User: The target is the anti-sigma F factor antagonist from Eubacteriales, and both chains are numbered sequentially, without antibody numbering.

Target: MELDLEIRQDTLIVRPQGELDLGVADLLRHTLEDYLNRYNVRHLVLNLSRVTFIDSSCLGVILGRYKRLAREGGKVSLVGLQPHVHRICELSGLFQVMGEYSTEEEAIARAG

Starting nanobody: QVQLQESGGGLVQPGGSLRLSCAASGSIFGILLTGWYRQAPGKQRELVAAINRGGDTLYADSVKGRFTISRDNAKNTVYLQMNSLKPEDTAVYYCTALTWDYDEPYWGQGTQVTVSS

Predicted starting complex, target first:
């Protein structure tokens, strides 16, 4: 897993690449928690356009970050979901609490 | 706090069938997604199948058409019916539950499935 992170004011943009599975769940959790602890993040934008696979371990990481942000009125947006990733997000109910968008620009503009 | 108890593993010949069961207890109303993972010797754990509260399902490509995941809400049990078993299906199978209240899945202890002559 390669991971690119960018802070724009109160928005954290995260661009993972590859497979988000059990083997990387702890790293993803720790990295996101570290950024959320260091910055006043109100919007987490997860650009998953280069993610080919995700399992329940990493879905749990994403959901946990949503719950943390939601306590302070923040939000999580999902961007660029490939078909398989979209399907498992749908099954796990993530779209009930997170918006999905085609681009980062749409996520930032429409969630804001 | 969810406990997952697996059963139904064993030794079976190629082409045979097994049915795995995963009984859930504890704080079960927070479960969002129940699934089966498997781990073959020398390999990483991989998702086999998943089912949500509404009965919608997902399967790994390698098991589509051969495996069926289902649930019995009255028994709080999820089943994996495995048909047309192949030697490459040999693995320890783990039941998992993703919950709203915890950001890691709960795992069962695993049950061995061996497909061999």
């Amino acid at each position: 897993m390669e991971l690119d992170l960018e802070i724009r004011q109160d928005t954290l943009i995260v661009r993972p690449q590859g497979e988000l599975d059990l083997g990387v769940a702890d790293l993803l959790r720790h990295t996101l928690e570290d950024y959320l602890n260091r910055y006043n993040v109100r919007h987490l934008v997860l650009n998953l356009s280069r993610v080919t696979f995700i399992d329940s371990s990493c879905l749990g990481v994403i959901l946990g970050r949503y719950k943390r942000l939601a306590r302070e009125g923040g939000k999580v947006s999902l961007v660029g979901l490939q078909p398989h990733v979209h399907r498992i997000c749908e099954l796990s109910g993530l779209f009930q609490v997170m918006g999905e968008y085609s681009t980062e620009e749409e996520a930032i503009a429409r969630a804001g | 706090q969810v406990q997952l108890q697996e059963s139904g593993g064993g030794l079976v010949q190629p082409g045979g069938s097994l049915r795995l069961s995963c009984a859930a207890s504890g704080s079960i109303f927070g479960i969002l997604l129940t699934g089966w993972y498997r781990q073959a010797p020398g390999k990483q754990r991989e998702l086999v199948a998943a089912i949500n509260r509404g009965g919608d399902t997902l399967y790994a490509d390698s098991v589509k058409g051969r495996f069926t995941i289902s649930r019995d809400n009255a028994k709080n049990t999820v089943y994996l019916q495995m048909n047309s078993l192949k030697p490459e299906d040999t693995a320890v199978y783990y039941c998992t539950a993703l919950t709203w209240d915890y950001d890691e899945p709960y795992w069962g202890q695993g049950t061995q499935v061996t497909v061999s002559s």

Reply: Every structure and outcome here is computed, with no binding measurements behind it.

User: The first candidate changes the nanobody's L to F at position 33, L to Q at 58 and P to L at 105. What did these residues touch, and what happens?

Reply: L33, in CDR1, touches target L91; L58, in CDR2, target H84 and I88; and P105, in CDR3, target S57. The candidate is a far better predicted binder and becomes the running best. F33 adds target S92, Q58 hydrogen-bonds to target I54's backbone while keeping I88, and L105 spans target S56 and S57. Fuller packing and the new bond probably help, though no replacement is isolated.

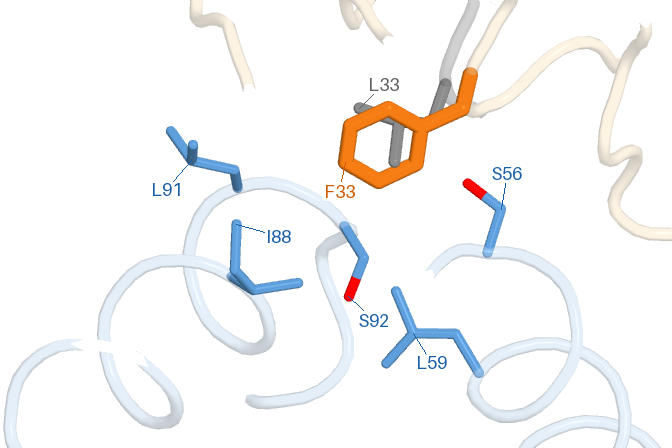
L to F at 33 near target L91 and S92, with old side chains gray, new ones orange and target residues blue. The close-ups each come from a single predicted structure, whose polar contacts are dashed; some don't hold up in repeat predictions, and the text doesn't count them.

User: What about F to L at 33, Q to V at 58 and E to P at 104, in CDR3? The first two hold those new contacts, and E104 rests against target R29.

Reply: This is a far poorer predicted binder, so the running best stays. L33 loses target S92, V58 touches target L91 but cannot make glutamine's hydrogen bond, and P104 meets target G60. Undoing two earlier gains may explain it.

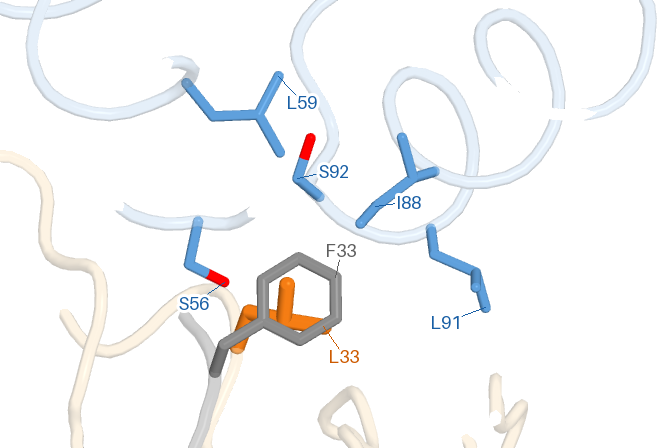
F to L at 33 near target L91 and S92.

User: Next come L to Y at 98, D to L at 103 and L to T at 105, all in CDR3. L98 touches target S56 and G60, D103 forms salt bridges with target R29 and R65, and L105 covers target S56 and S57.

Reply: A far poorer predicted binder results, with no reliable placement on the target. Leucine cannot pair with the arginines, and tyrosine may crowd position 98.

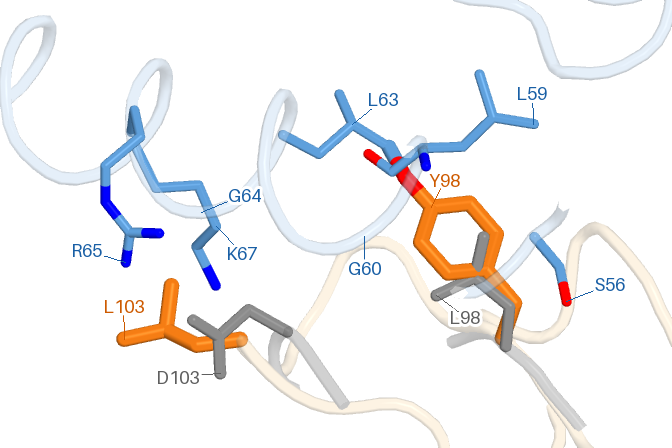
D to L at 103 and L to Y at 98 near target G60 and R65.

User: And D to M at 56, Q to I at 58, Y to W at 102 and E to R at 104? CDR2's D56 touches target L91, Q58 bonds to target I54, Y102 grazes target K67, and E104 meets target R29.

Reply: Together they make a far poorer predicted binder. M56 and W102 keep similar contacts, but I58 loses the hydrogen bond, and R104 brings positive charge beside target R29, probably repelling it.

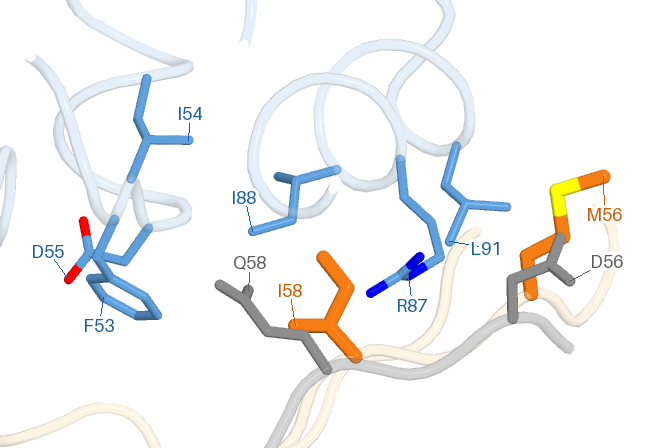
Q to I at 58 and D to M at 56 near target I54, I88 and L91.

User: How about F to N at 33, N to P at 52 and L to R at 105? F33 lies against target L91 and S92, CDR2's N52 bonds to that leucine's backbone, and L105 covers target S56 and S57.

Reply: The candidate is a far poorer predicted binder, and its position is uncertain. Asparagine gives up the ring's packing and proline cannot donate a hydrogen bond, which may loosen the hold around target L91.

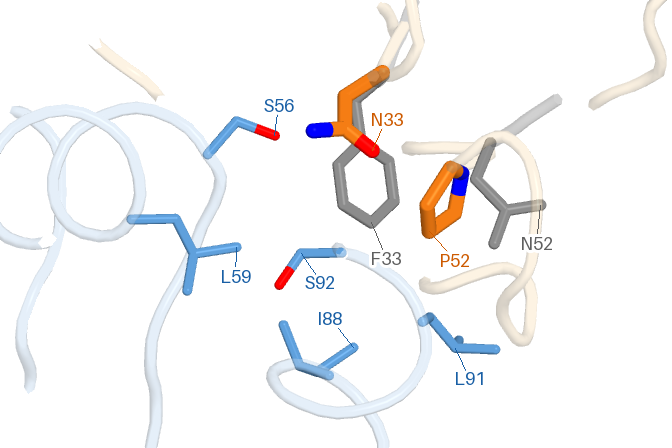
F to N at 33 and N to P at 52 near target L91, overlaid on the earlier pose.

User: Consider Y to G at 102, D to E at 103 and L to W at 105. Y102 skims target K67, D103 pairs with the target arginines, and L105 meets target S56 and S57.

Reply: It is a far poorer predicted binder, lacking a dependable pose. Glutamate keeps the charge, so its extra length may matter, but so may glycine's flexibility or tryptophan's bulk.

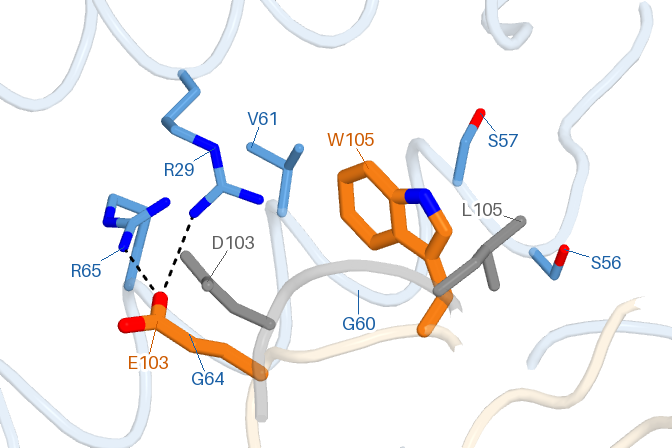
D to E at 103 and L to W at 105 near target R29, S57 and R65.

User: What of Q to Y at 58, W to F at 100 and L to Q at 105? Q58 bonds to target I54, CDR3's W100 touches target L63, K67 and V97, and L105 covers target S56 and S57.

Reply: These give a far poorer predicted binder. The pose shifts, with Y58 hydrogen-bonding to target H84 and Q105 to target S56 and S57. F100 packs only against target L63, so the new bonds apparently cannot offset the lost contacts.

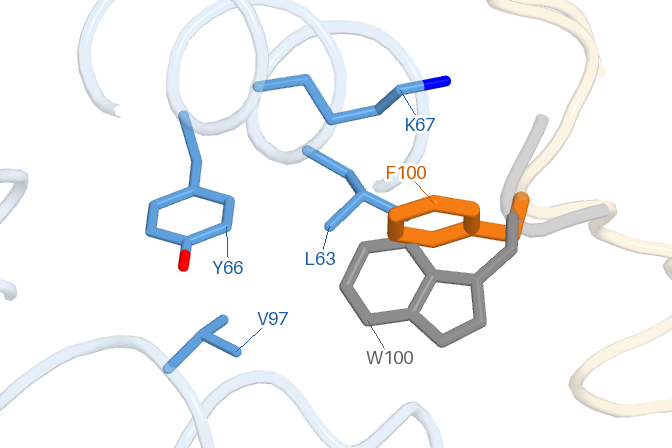
W to F at 100 near target L63, K67 and V97.

User: Take F to N at 33, N to M at 52 and W to I at 100. F33 and N52 engage target L91, while W100 covers target L63, K67 and V97.

Reply: That is a poorer predicted binder. N33 hydrogen-bonds to target S56 and S92, and M52 touches target I88 and L91, but I100 retains only a backbone bond to target K67. Losing both aromatic rings probably costs more than the new contacts repay.

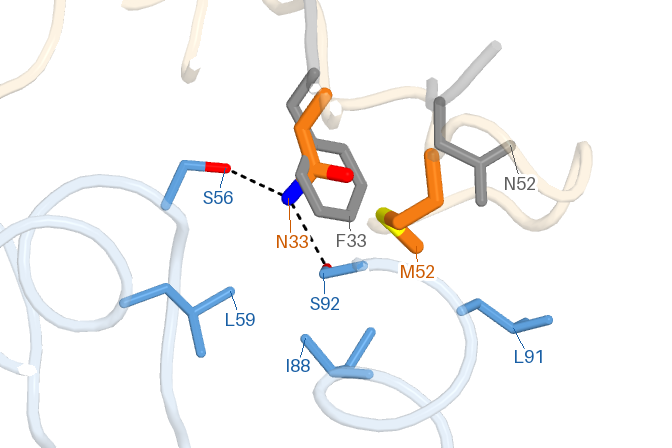
F to N at 33 and N to M at 52 near target S56, L91 and S92.

User: And F to S at 33, Y to K at 102 and L to I at 105? F33 touches target L91 and S92, Y102 brushes target K67, and L105 meets target S56 and S57.

Reply: The combination is a far poorer predicted binder. I105 keeps both contacts and K102 gains a backbone bond to target K67, but S33 touches nothing consistently, making the missing ring a likely cause.

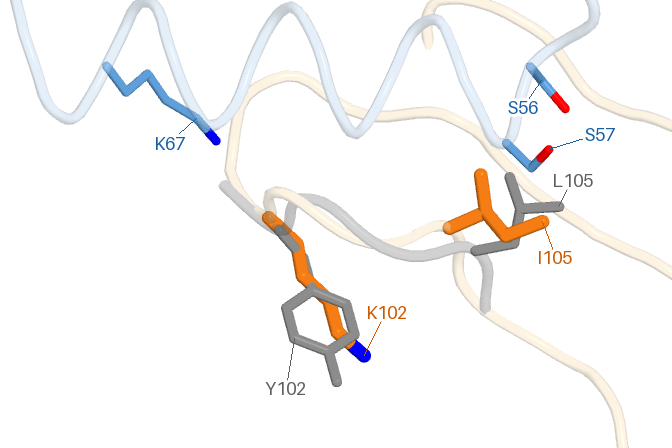
L to I at 105 and Y to K at 102 near target S56, S57 and K67.

User: Now L to I at 32, N to D at 52, Q to E at 58 and L to V at 105? CDR1's L32 grazes target L63 and S92, N52 and Q58 bond to the target backbone, and L105 covers target S56 and S57.

Reply: No trustworthy pose emerges for this far poorer predicted binder. Amides can donate hydrogen bonds to backbone carbonyls, whereas carboxylates cannot, so both CDR2 bonds may be lost.

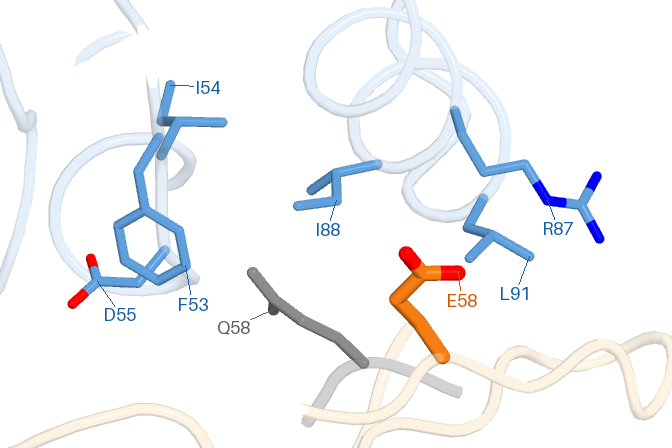
Q to E at 58 near target I54, D55 and I88.

User: What about G to K at 54, T to S at 57 and E to P at 104? The first two, in CDR2, make no lasting contact, and E104 touches target R29.

Reply: This one is a better predicted binder, and all three replacements carry forward. S57 makes a backbone hydrogen bond to target R87, K54 stays clear, and P104 only grazes target R29. Proline may stiffen the loop, but it also appeared in a poorer candidate, and the contacts leave the gain largely unexplained.

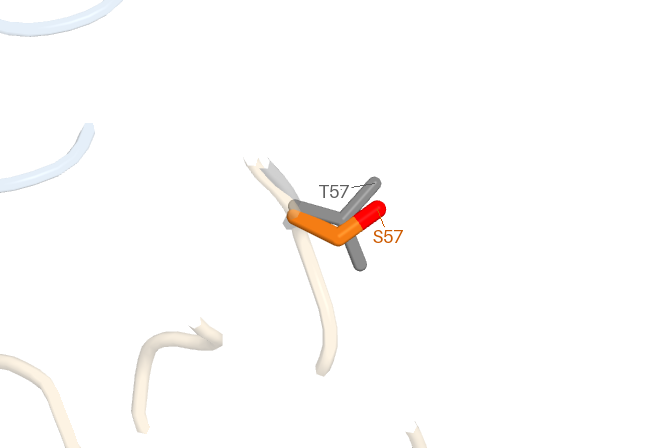
T to S at 57, with no target residue close enough to draw.

User: Then D to S at 101, P to R at 104 and L to A at 105? D101 brushes target K67, P104 skims target R29, and L105 spans target S56 and S57.

Reply: Against the new running best, it is a far poorer predicted binder. S101 changes little, A105 loses target S57, and R104 again sits beside target R29, suggesting repulsion alongside reduced packing.

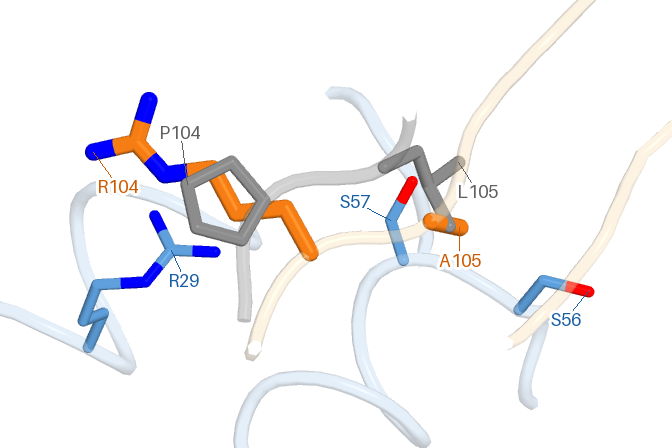
L to A at 105 and P to R at 104 near target R29, S56 and S57.

User: How do F to S at 33, Q to I at 58 and D to N at 103 fare? F33 now touches target L59, L91 and S92, Q58 bonds to target I54, and D103 pairs with target R29 and R65.

Reply: They yield a far poorer predicted binder with no convincing pose. Asparagine keeps aspartate's shape without its charge, but the missing ring and glutamine could matter as much.

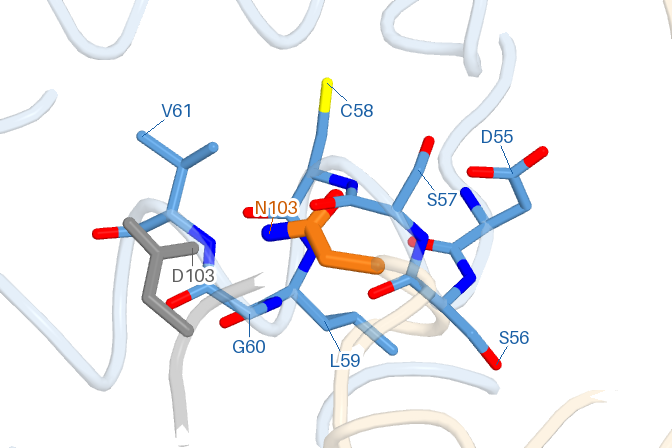
D to N at 103 near target S57, G60 and V61, overlaid on the earlier pose.

User: What about L to I at 98, D to R at 101, D to Y at 103 and L to P at 105? L98 touches target S56 and L59, D101 grazes target K67, D103 holds the salt bridges, and L105 covers target S56 and S57.

Reply: The result is a far poorer predicted binder that cannot be placed reliably. Removing two acids and adding arginine probably suits this positively charged patch badly.

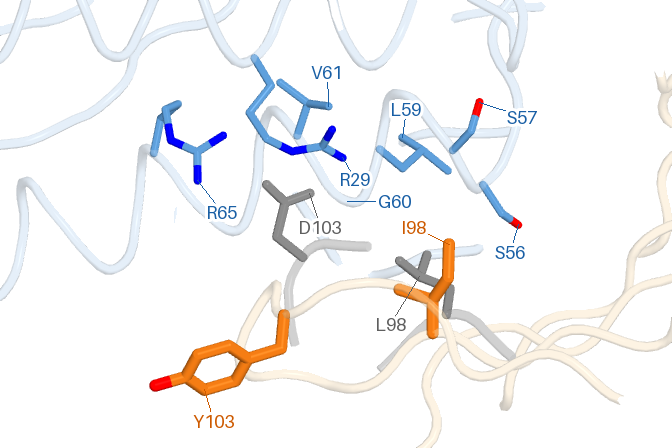
L to I at 98 and D to Y at 103 near target R29, L59 and R65, overlaid on the earlier pose.

User: And I to T at 28, F to S at 29, G to S at 30 and P to Y at 104? The three CDR1 residues have no stable contact, and P104 skims target R29.

Reply: It is a better predicted binder and becomes the running best. Y104 packs against target R29, while the nanobody's D103 regains a backbone bond to that arginine and touches target G64. An aromatic ring suits arginine's flat, charged group, though the CDR1 replacements, still without contacts, may contribute indirectly.

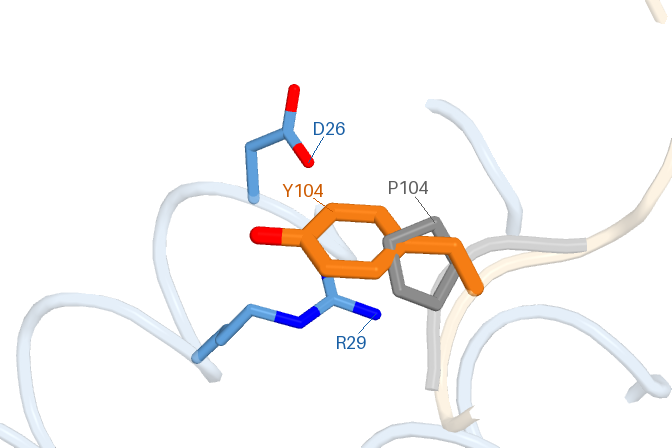
P to Y at 104 near target D26 and R29.

User: What happens with F to Y at 33, L to D at 98, D to V at 103 and Y to D at 104? F33 covers target L59, L91 and S92, L98 touches target S56, and D103 and Y104 engage target R29.

Reply: This makes a far poorer predicted binder, without a credible pose. Valine cannot form salt bridges, an acid next door apparently cannot compensate, and D98 may bury a charge.

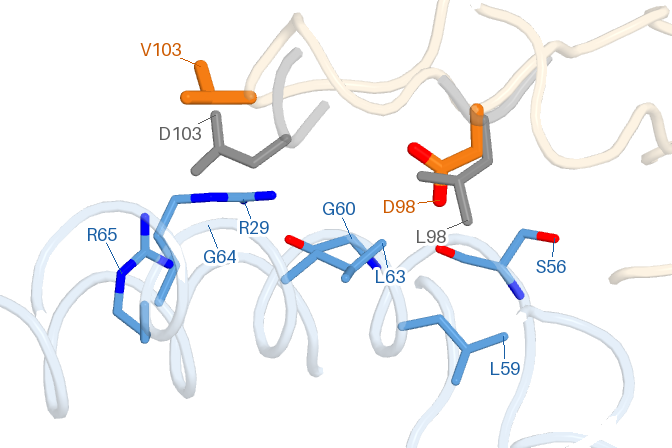
D to V at 103 and L to D at 98 near target R29, S56 and R65, overlaid on the earlier pose.

User: Which design is best overall?

Reply: The one that introduces Y104. It also carries T28, S29, S30, F33, K54, S57, Q58 and L105, and is a far better predicted binder than the start, with a confidently modelled interface.

Final nanobody: QVQLQESGGGLVQPGGSLRLSCAASGSTSSILFTGWYRQAPGKQRELVAAINRKGDSQYADSVKGRFTISRDNAKNTVYLQMNSLKPEDTAVYYCTALTWDYDYLYWGQGTQVTVSS

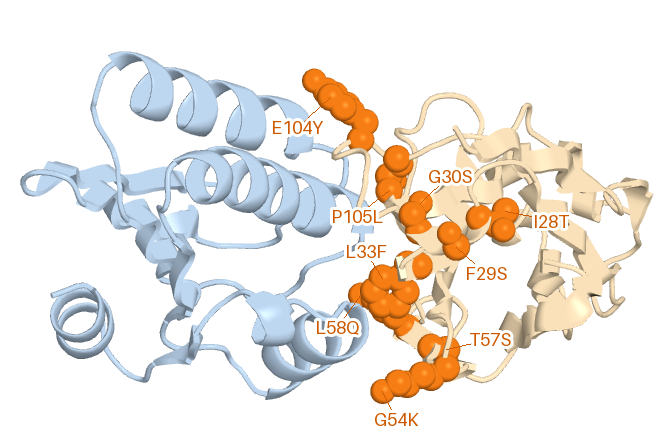
The whole final complex, with the target pale blue, the nanobody pale orange and side chains differing from the start as orange spheres.

User: What does this target want from a binder?

Reply: Replacements always come in groups, so individual roles are inferred. The predictions favor aromatic rings on hydrophobic patches: the nanobody's F33 against target L59 and L91, and W100 against target L63, Y66 and V97. They favor amides at 52 and 58 for bonding to the target backbone, and leucines at 98 and 105 beside target S56. Aspartate at 103 pairs with target R29 and R65, with tyrosine at 104 packing alongside. The unchanged framework residues Y37, R45, L47 and W107 cover target L22, F53 and D55.

The predictions argue against smaller residues at 33 or 100, losing the CDR2 amides, and arginine at 104. Every candidate that replaces D103, even with glutamate, loses a reliable pose.